The target is catabolic 3-dehydroquinase 1 from Aspergillus fumigatus: MGKSILLINGPNLNLLGTREPHIYGNTTLADVEASCKAHAESLGATLATFQSNHEGAIIDRIQAARGNVDGIIINPGAFTHTSVAIRDALLGVGIPFIELHVSNVHAREPWRHHSYFSDKAAGIIVGLGVYGYKVAVEHVALNFKERAAL

The starting design is a 74-residue minibinder: MILNLAEDKDGPHLNIILPDPNLEGKSEVEYDVTEEEMKKVLEKYFGKNMAENIIKEAKKYKGVKFKVIIKKNF

This is the structural model for those sequences.
């Protein structure tokens, strides 16, 4: 059984490909999800995807991954800077995760400089545009441990 | 590990930041590296083909430079 990977996108990432194309490009979230699922499969892994604008829904999805997922890739959007609750959910399930940002958050407003995830993330990928998603999938597929076989 | 493509005070950089808890003296050391040196480091984490593609993405920024940064603590 190959690795099971969960990709989570936070608020407003459903608008990827239509907002601020000079920052994010024209690739939609659906395009990213399809490309990353195919890439995971080429590496012998599987990718599930989830996007929500609701903090609680993201928490619930993380909890549902407990015992079923080998690695999480999360682009938390604006929750990066505000959500202790999502941070605690990730720590609570004990699944290693990659923090991902399409753009360099440190080149934007000062309040975007702090992350509630960076000190606990197994890896951080920033500023590679939407290609960063595939890079994150590759890293998880190659380097994260599989769950113990049951 | 942190993989970061950003504009800093000296222009656009692709940085990889790696932990070394045994780092002597300083909390961090920076190395300016060649494109080929960065590719070899990236291959360790991402495989050969993805390492090439990461470099290609970085080179979309004219004059991009490459750094390997070693930190004692994250």
């Amino acid at each position: 059984m190959g690795k099971s990977i969960l990709l989570i996108n936070g608020p407003n990432l459903n608008l990827l490909g239509t907002r601020e194309p000079h920052i994010y490009g024209n690739t939609t979230l659906a395009d990213v999800e399809a490309s990353c699922k195919a890439h995971a499969e080429s590496l012998g892994a599987t990718l599930a995807t989830f996007q929500s604008n609701h903090e609680g829904a993201i928490i619930d999805r993380i909890q549902a991954a407990r015992g079923n997922v080998d690695g999480i890739i999360i682009n938390p959007g604006a929750f990066t800077h505000t959500s202790v609750a999502i941070r605690d959910a990730l720590l609570g399930v004990g699944i290693p995760f990659i923090e991902l940002h399409v753009s360099n958050v440190h080149a934007r407003e000062p309040w975007r400089h702090h992350s509630y995830f960076s000190d606990k993330a197994a890896g951080i990928i920033v500023g590679l545009g939407v290609y960063g998603y595939k890079v994150a999938v590759e890293h998880v597929a190659l380097n994260f441990k599989e769950r113990a076989a049951l | 590990m942190i993989l970061n493509l950003a504009e800093d005070k000296d222009g656009p950089h692709l940085n990889i930041i790696l932990p070394d808890p045994n780092l002597e003296g300083k909390s961090e050391v920076e190395y300016d590296v060649t494109e080929e040196e960065m590719k070899k480091v990236l291959e360790k984490y991402f495989g050969k083909n993805m390492a090439e593609n990461i470099i290609k993405e970085a080179k979309k920024y004219k004059g991009v430079k490459f750094k390997v940064i070693i930190k004692k603590n994250f």

The site has two parts, a strand edge and a neighbouring helix. The binder's first strand pairs with that edge, M1, L3 and L5 making backbone hydrogen bonds with target I124 and V126, while L3 and L5 rest against target L128. Binder Y45, F46, M50, N53, I54 and E57, from two helices and the loop between them, cover the target helix from Y131 to N143. All structures and binding outcomes here are computed predictions, and none comes from an experiment.

If A6→I/Y45→F/Y61→R is introduced into the starting design, binding is expected to improve slightly. F45 keeps the tyrosine's contacts, lying against target H139 and hydrogen bonding through its backbone to H139 and N143, so the hydroxyl looks dispensable. I6 has no steady hold on target N104, which the alanine touches, R61 only grazes target G127, and binder N4 settles against target V126. These shifts do not clearly explain the gain, but all three mutations are carried forward.

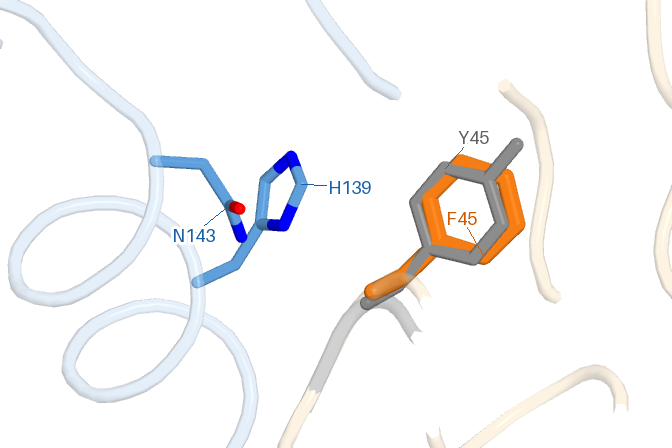
Y45→F beside target H139 and N143, with the old side chain gray, the new one orange and target residues blue. These views use one predicted model apiece and draw its polar contacts as dashes; the description keeps to bonds found in a majority of the models.

With L5→W/F46→E/I54→L, predicted binding comes out far weaker than for the best design so far, and the variant is dropped. The binder cannot be placed reliably, so only the old contacts offer clues. L5 lies against target G127 and L128, F46 against V135 and H139, and I54 against V135. Tryptophan may crowd the strand pairing, and glutamate would bring a charge onto a largely nonpolar patch, but no single mutation can be blamed.

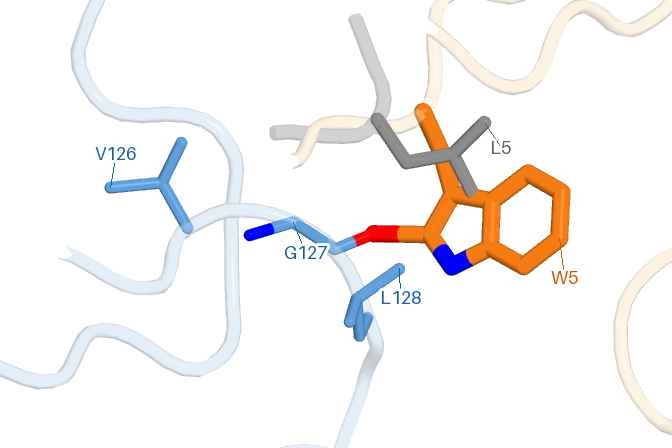
L5→W with target V126, G127 and L128.

For N53→E, in the binder's second helix, computed affinity falls below that of the best design so far, so the asparagine stays. Either side chain lies against target Y131 and hydrogen bonds to it. Elsewhere, binder M1 gains a backbone bond with target A122, and binder L5 loses touch with target G127. The contacts give no clear reason for the decline.

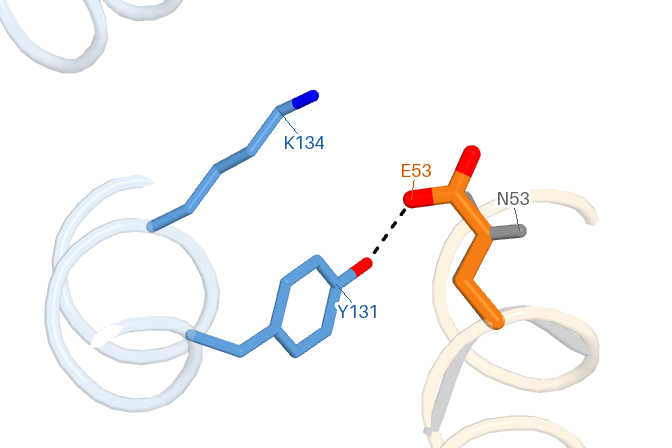
N53→E with target Y131 and K134.

Modelled binding after P19→M/F46→W/M50→T improves, making this the best design so far. In the binder's loop, W46 keeps the phenylalanine's packing against target V135 and H139, extends it to E138, and hydrogen bonds to the V135 backbone, which an indole NH can do and a phenyl ring cannot. T50, in the second helix, gives up the methionine's contacts with target Y131, K134 and V135, but stays against E138 and now hydrogen bonds to it. The backbone of binder G47 also bonds to E138, and binder E57 shifts from target Y131 to L128. M19, on the second strand, makes no lasting contact. The new polar bonds plausibly outweigh the lost packing, though the mutations' shares cannot be separated.

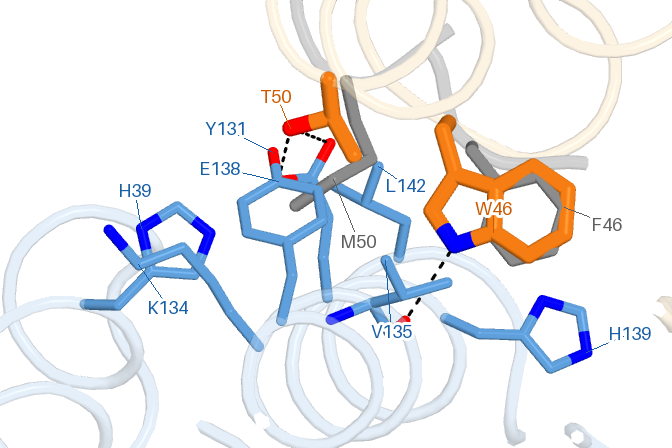
F46→W/M50→T with target residues including Y131, V135, E138 and H139.

If G47→S is added, binding is predicted to be slightly stronger, and the serine is kept. This loop position retains its backbone hydrogen bond to target E138, and the new hydroxyl bonds to the same residue. A carboxylate can accept several donors, so a small polar side chain seems well suited here.

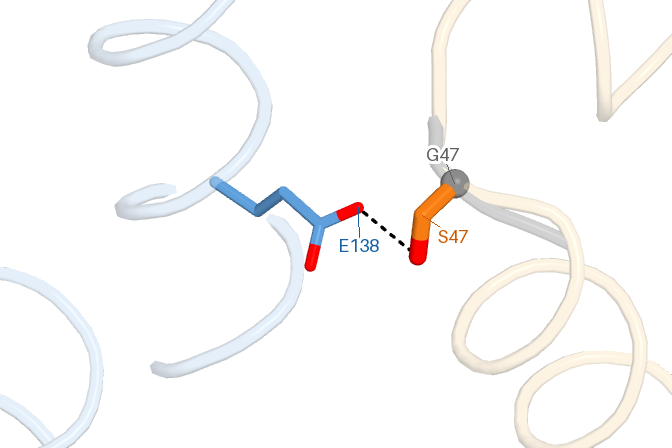
G47→S beside target E138.

With L3→I, computed binding comes out about equal to that of the best design so far. The strand's backbone bonds to target I124 and V126 persist, as does the contact with L128, and isoleucine also reaches target I125. Either aliphatic side chain apparently serves, and the design keeps its leucine.

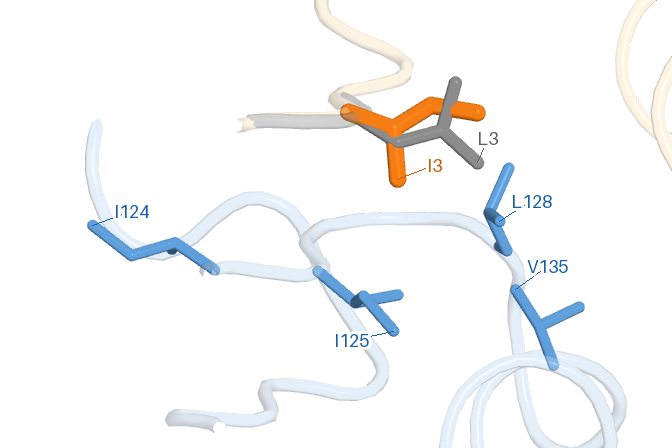
L3→I among target I124, I125, L128 and V135.

For N4→E/W46→H/S47→H, predicted affinity holds at about the level of the best design so far, and the mutations are not taken up. H46 covers target V135, E138 and H139 as tryptophan does, but hydrogen bonds to E138 instead of the V135 backbone. H47 keeps the backbone bond to E138 and trades the serine's side-chain bond for contact with target L142. On the first strand, E4 only brushes target V126, where asparagine sits closer. The gains and losses may simply offset one another.

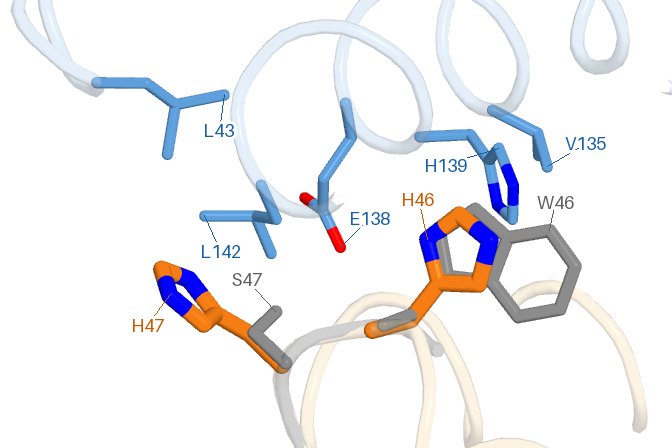
W46→H/S47→H with target residues including V135, E138, H139 and L142.

Modelled binding after N4→E/S27→D/F45→Y remains comparable, so the best design so far stands. Y45, in the first helix, matches the phenylalanine's packing against target H139 and its backbone bond to N143, again suggesting that the hydroxyl matters little. E4 loosens the contact with target V126, and loop position 27 has no stable partner on the target either way. Binder I6 moves from target N104, which it touches in the best design so far, to V105, and binder E7 meets target H106.

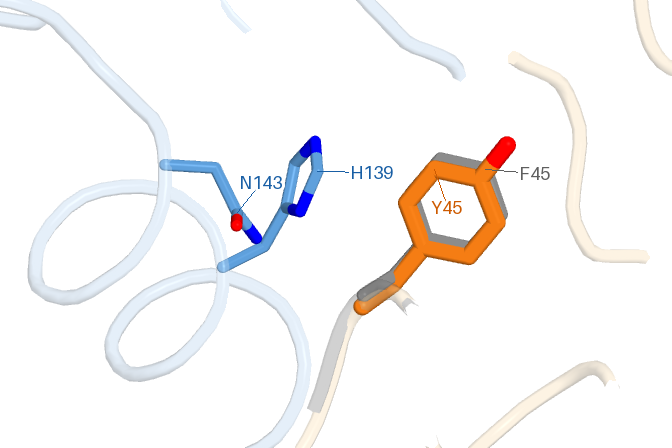
F45→Y beside target H139 and N143.

If L5→T/W46→Y/N53→M is introduced, binding is expected to suffer, and the variant is set aside. T5 preserves the strand pairing and adds a hydrogen bond to the backbone of target G127, but loses L128. Y46 covers the same residues as tryptophan while bonding to target H139 instead of the V135 backbone. M53 still touches target Y131, without the asparagine's hydrogen bond. Any of these losses could contribute.

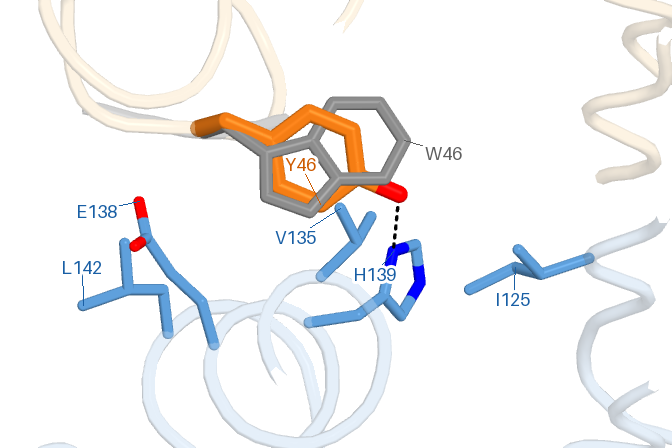
W46→Y with target I125, V135, E138, H139 and L142.

With I2→L/L3→I/L5→H, all on the first strand, predicted binding comes out weaker than for the best design so far, which is retained. L2 lies against target I124 just as isoleucine does. H5, like threonine, bonds to the backbone of target G127 and lets go of L128, and this time I3 also leaves L128, touching I125 instead. Since L3→I alone is neutral, suspicion falls mainly on position 5. A polar bond there seems a poor exchange for leucine's hydrophobic contact, even with binder I54 and E57 now reaching L128.

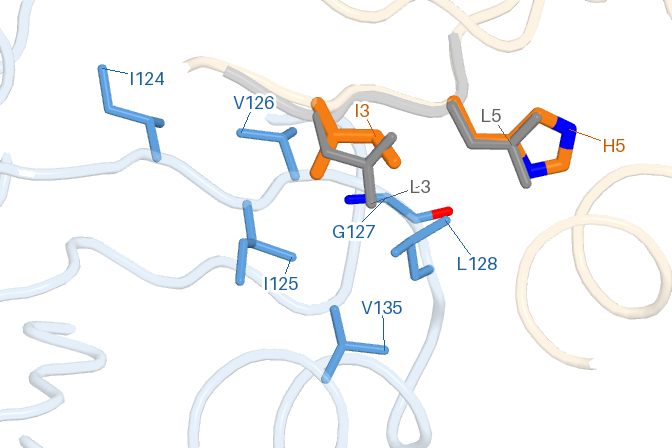
L3→I/L5→H with target I124 through L128 and V135.

For N4→E/D20→V/F74→Q, computed affinity edges above that of the best design so far, and all three mutations are carried forward. E4 again only skims target V126, and neither position 20, on the second strand, nor the terminal position 74 engages the target steadily before or after. Binder E57 regains target L128, but it also does so in variants that bring no benefit. The contacts leave this slight gain unexplained.

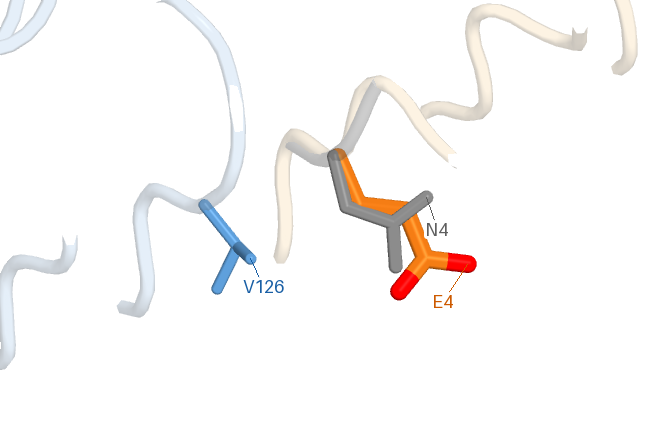
N4→E beside target V126.

Modelled binding after F45→Y/W46→F/T50→L deteriorates sharply, and the variant is discarded. F46 keeps the packing against target V135, E138 and H139 but cannot bond to the V135 backbone. L50 spreads over target Y131, K134, V135 and E138, much like the original methionine, and forfeits the hydrogen bond to E138. Y45 keeps its backbone bond to target N143 but comes off H139. Because F45→Y is tolerated in an earlier combination, positions 46 and 50 are the likelier cause, which suggests that broader nonpolar contact cannot replace their hydrogen bonds.

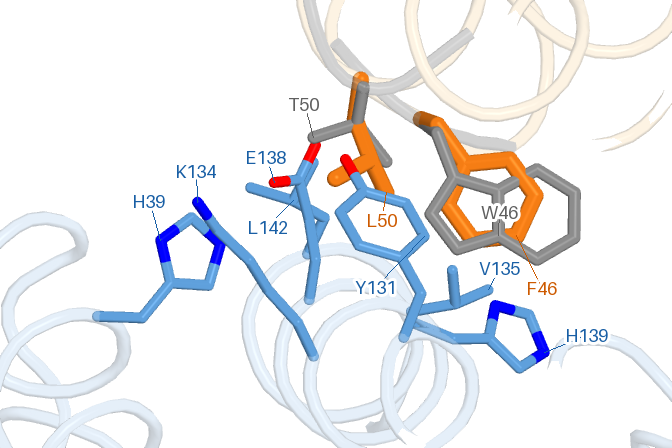
W46→F/T50→L with target residues including Y131, K134, V135, E138 and H139.

If M19→K/F45→Y/N53→I is introduced, binding is predicted to weaken, so the best design so far is unchanged. Position 19 still makes no lasting contact, and Y45 reproduces the phenylalanine's interactions with target H139 and N143. I53 touches target Y131 but cannot hydrogen bond to it, and binder E57 slips off target L128. As with methionine at 53, the missing bond is a plausible cost, though neither variant isolates it.

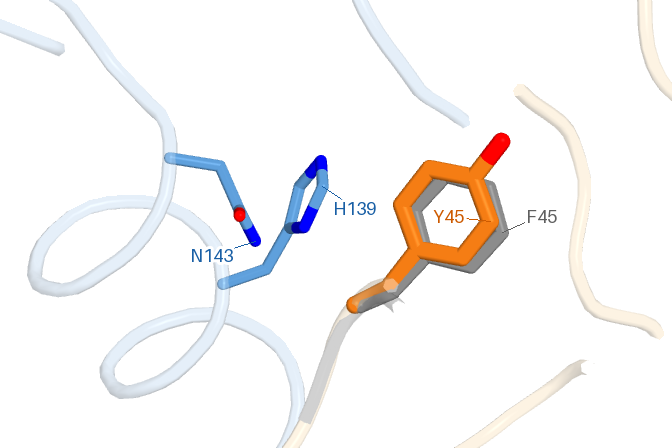
F45→Y with target H139 and N143.

With N53→E, now in a different background, computed binding comes out about level with the best design so far, and asparagine is retained. Glutamate keeps the packing and hydrogen bond with target Y131 and adds a salt bridge to target K134, while binder E57 loses target L128. The salt bridge is absent when this mutation fares worse earlier, and may be what compensates here. A bond to Y131 is evidently not all that matters at this position.

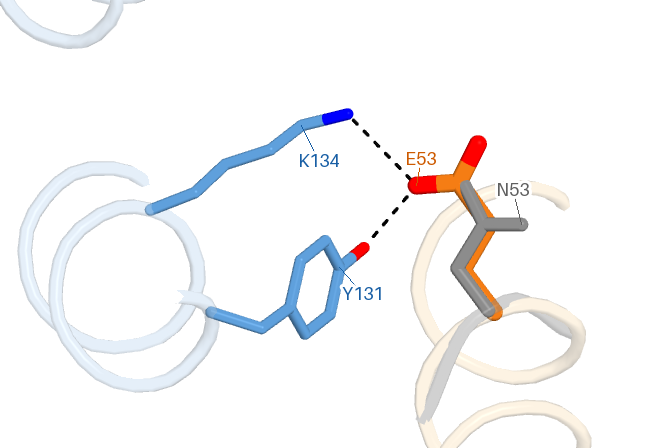
N53→E beside target Y131 and K134.

The best design overall is the one that emerges from N4→E/D20→V/F74→Q. It is predicted to bind far better than the start, with a confidently modelled interface. In all it carries N4→E/A6→I/P19→M/D20→V/Y45→F/F46→W/G47→S/M50→T/Y61→R/F74→Q, giving the sequence: MILELIEDKDGPHLNIILMVPNLEGKSEVEYDVTEEEMKKVLEKFWSKNTAENIIKEAKKRKGVKFKVIIKKNQ

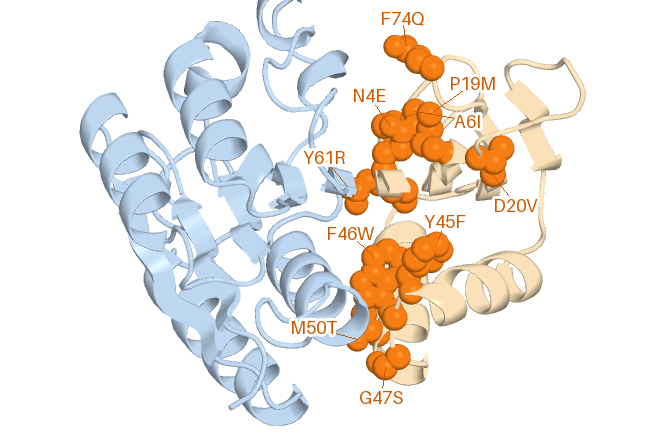
The whole final complex, with the target pale blue, the binder pale orange and side chains that differ from the start as orange spheres.

Against this target, the predictions favor a binder strand whose positions 1, 3 and 5 pair with the backbone of target A122, I124 and V126. They favor aliphatic side chains along it, with leucine or isoleucine at 3 and leucine at 5 covering target L128. Along the target helix, they favor an aromatic ring at binder 45 against H139 and, at 46, a ring that can also donate a hydrogen bond, with tryptophan the best supported and histidine tolerated in one combination. Small hydroxyl side chains, serine at 47 and threonine at 50, suit target E138, while asparagine at 53 suits target Y131 and isoleucine at 54 covers target V135. The choices to avoid, inferred from combined mutations, are polar or very bulky residues at 5, an acid at 46, and nonpolar replacements at 46, 50 and 53 that give up hydrogen bonds to the target helix.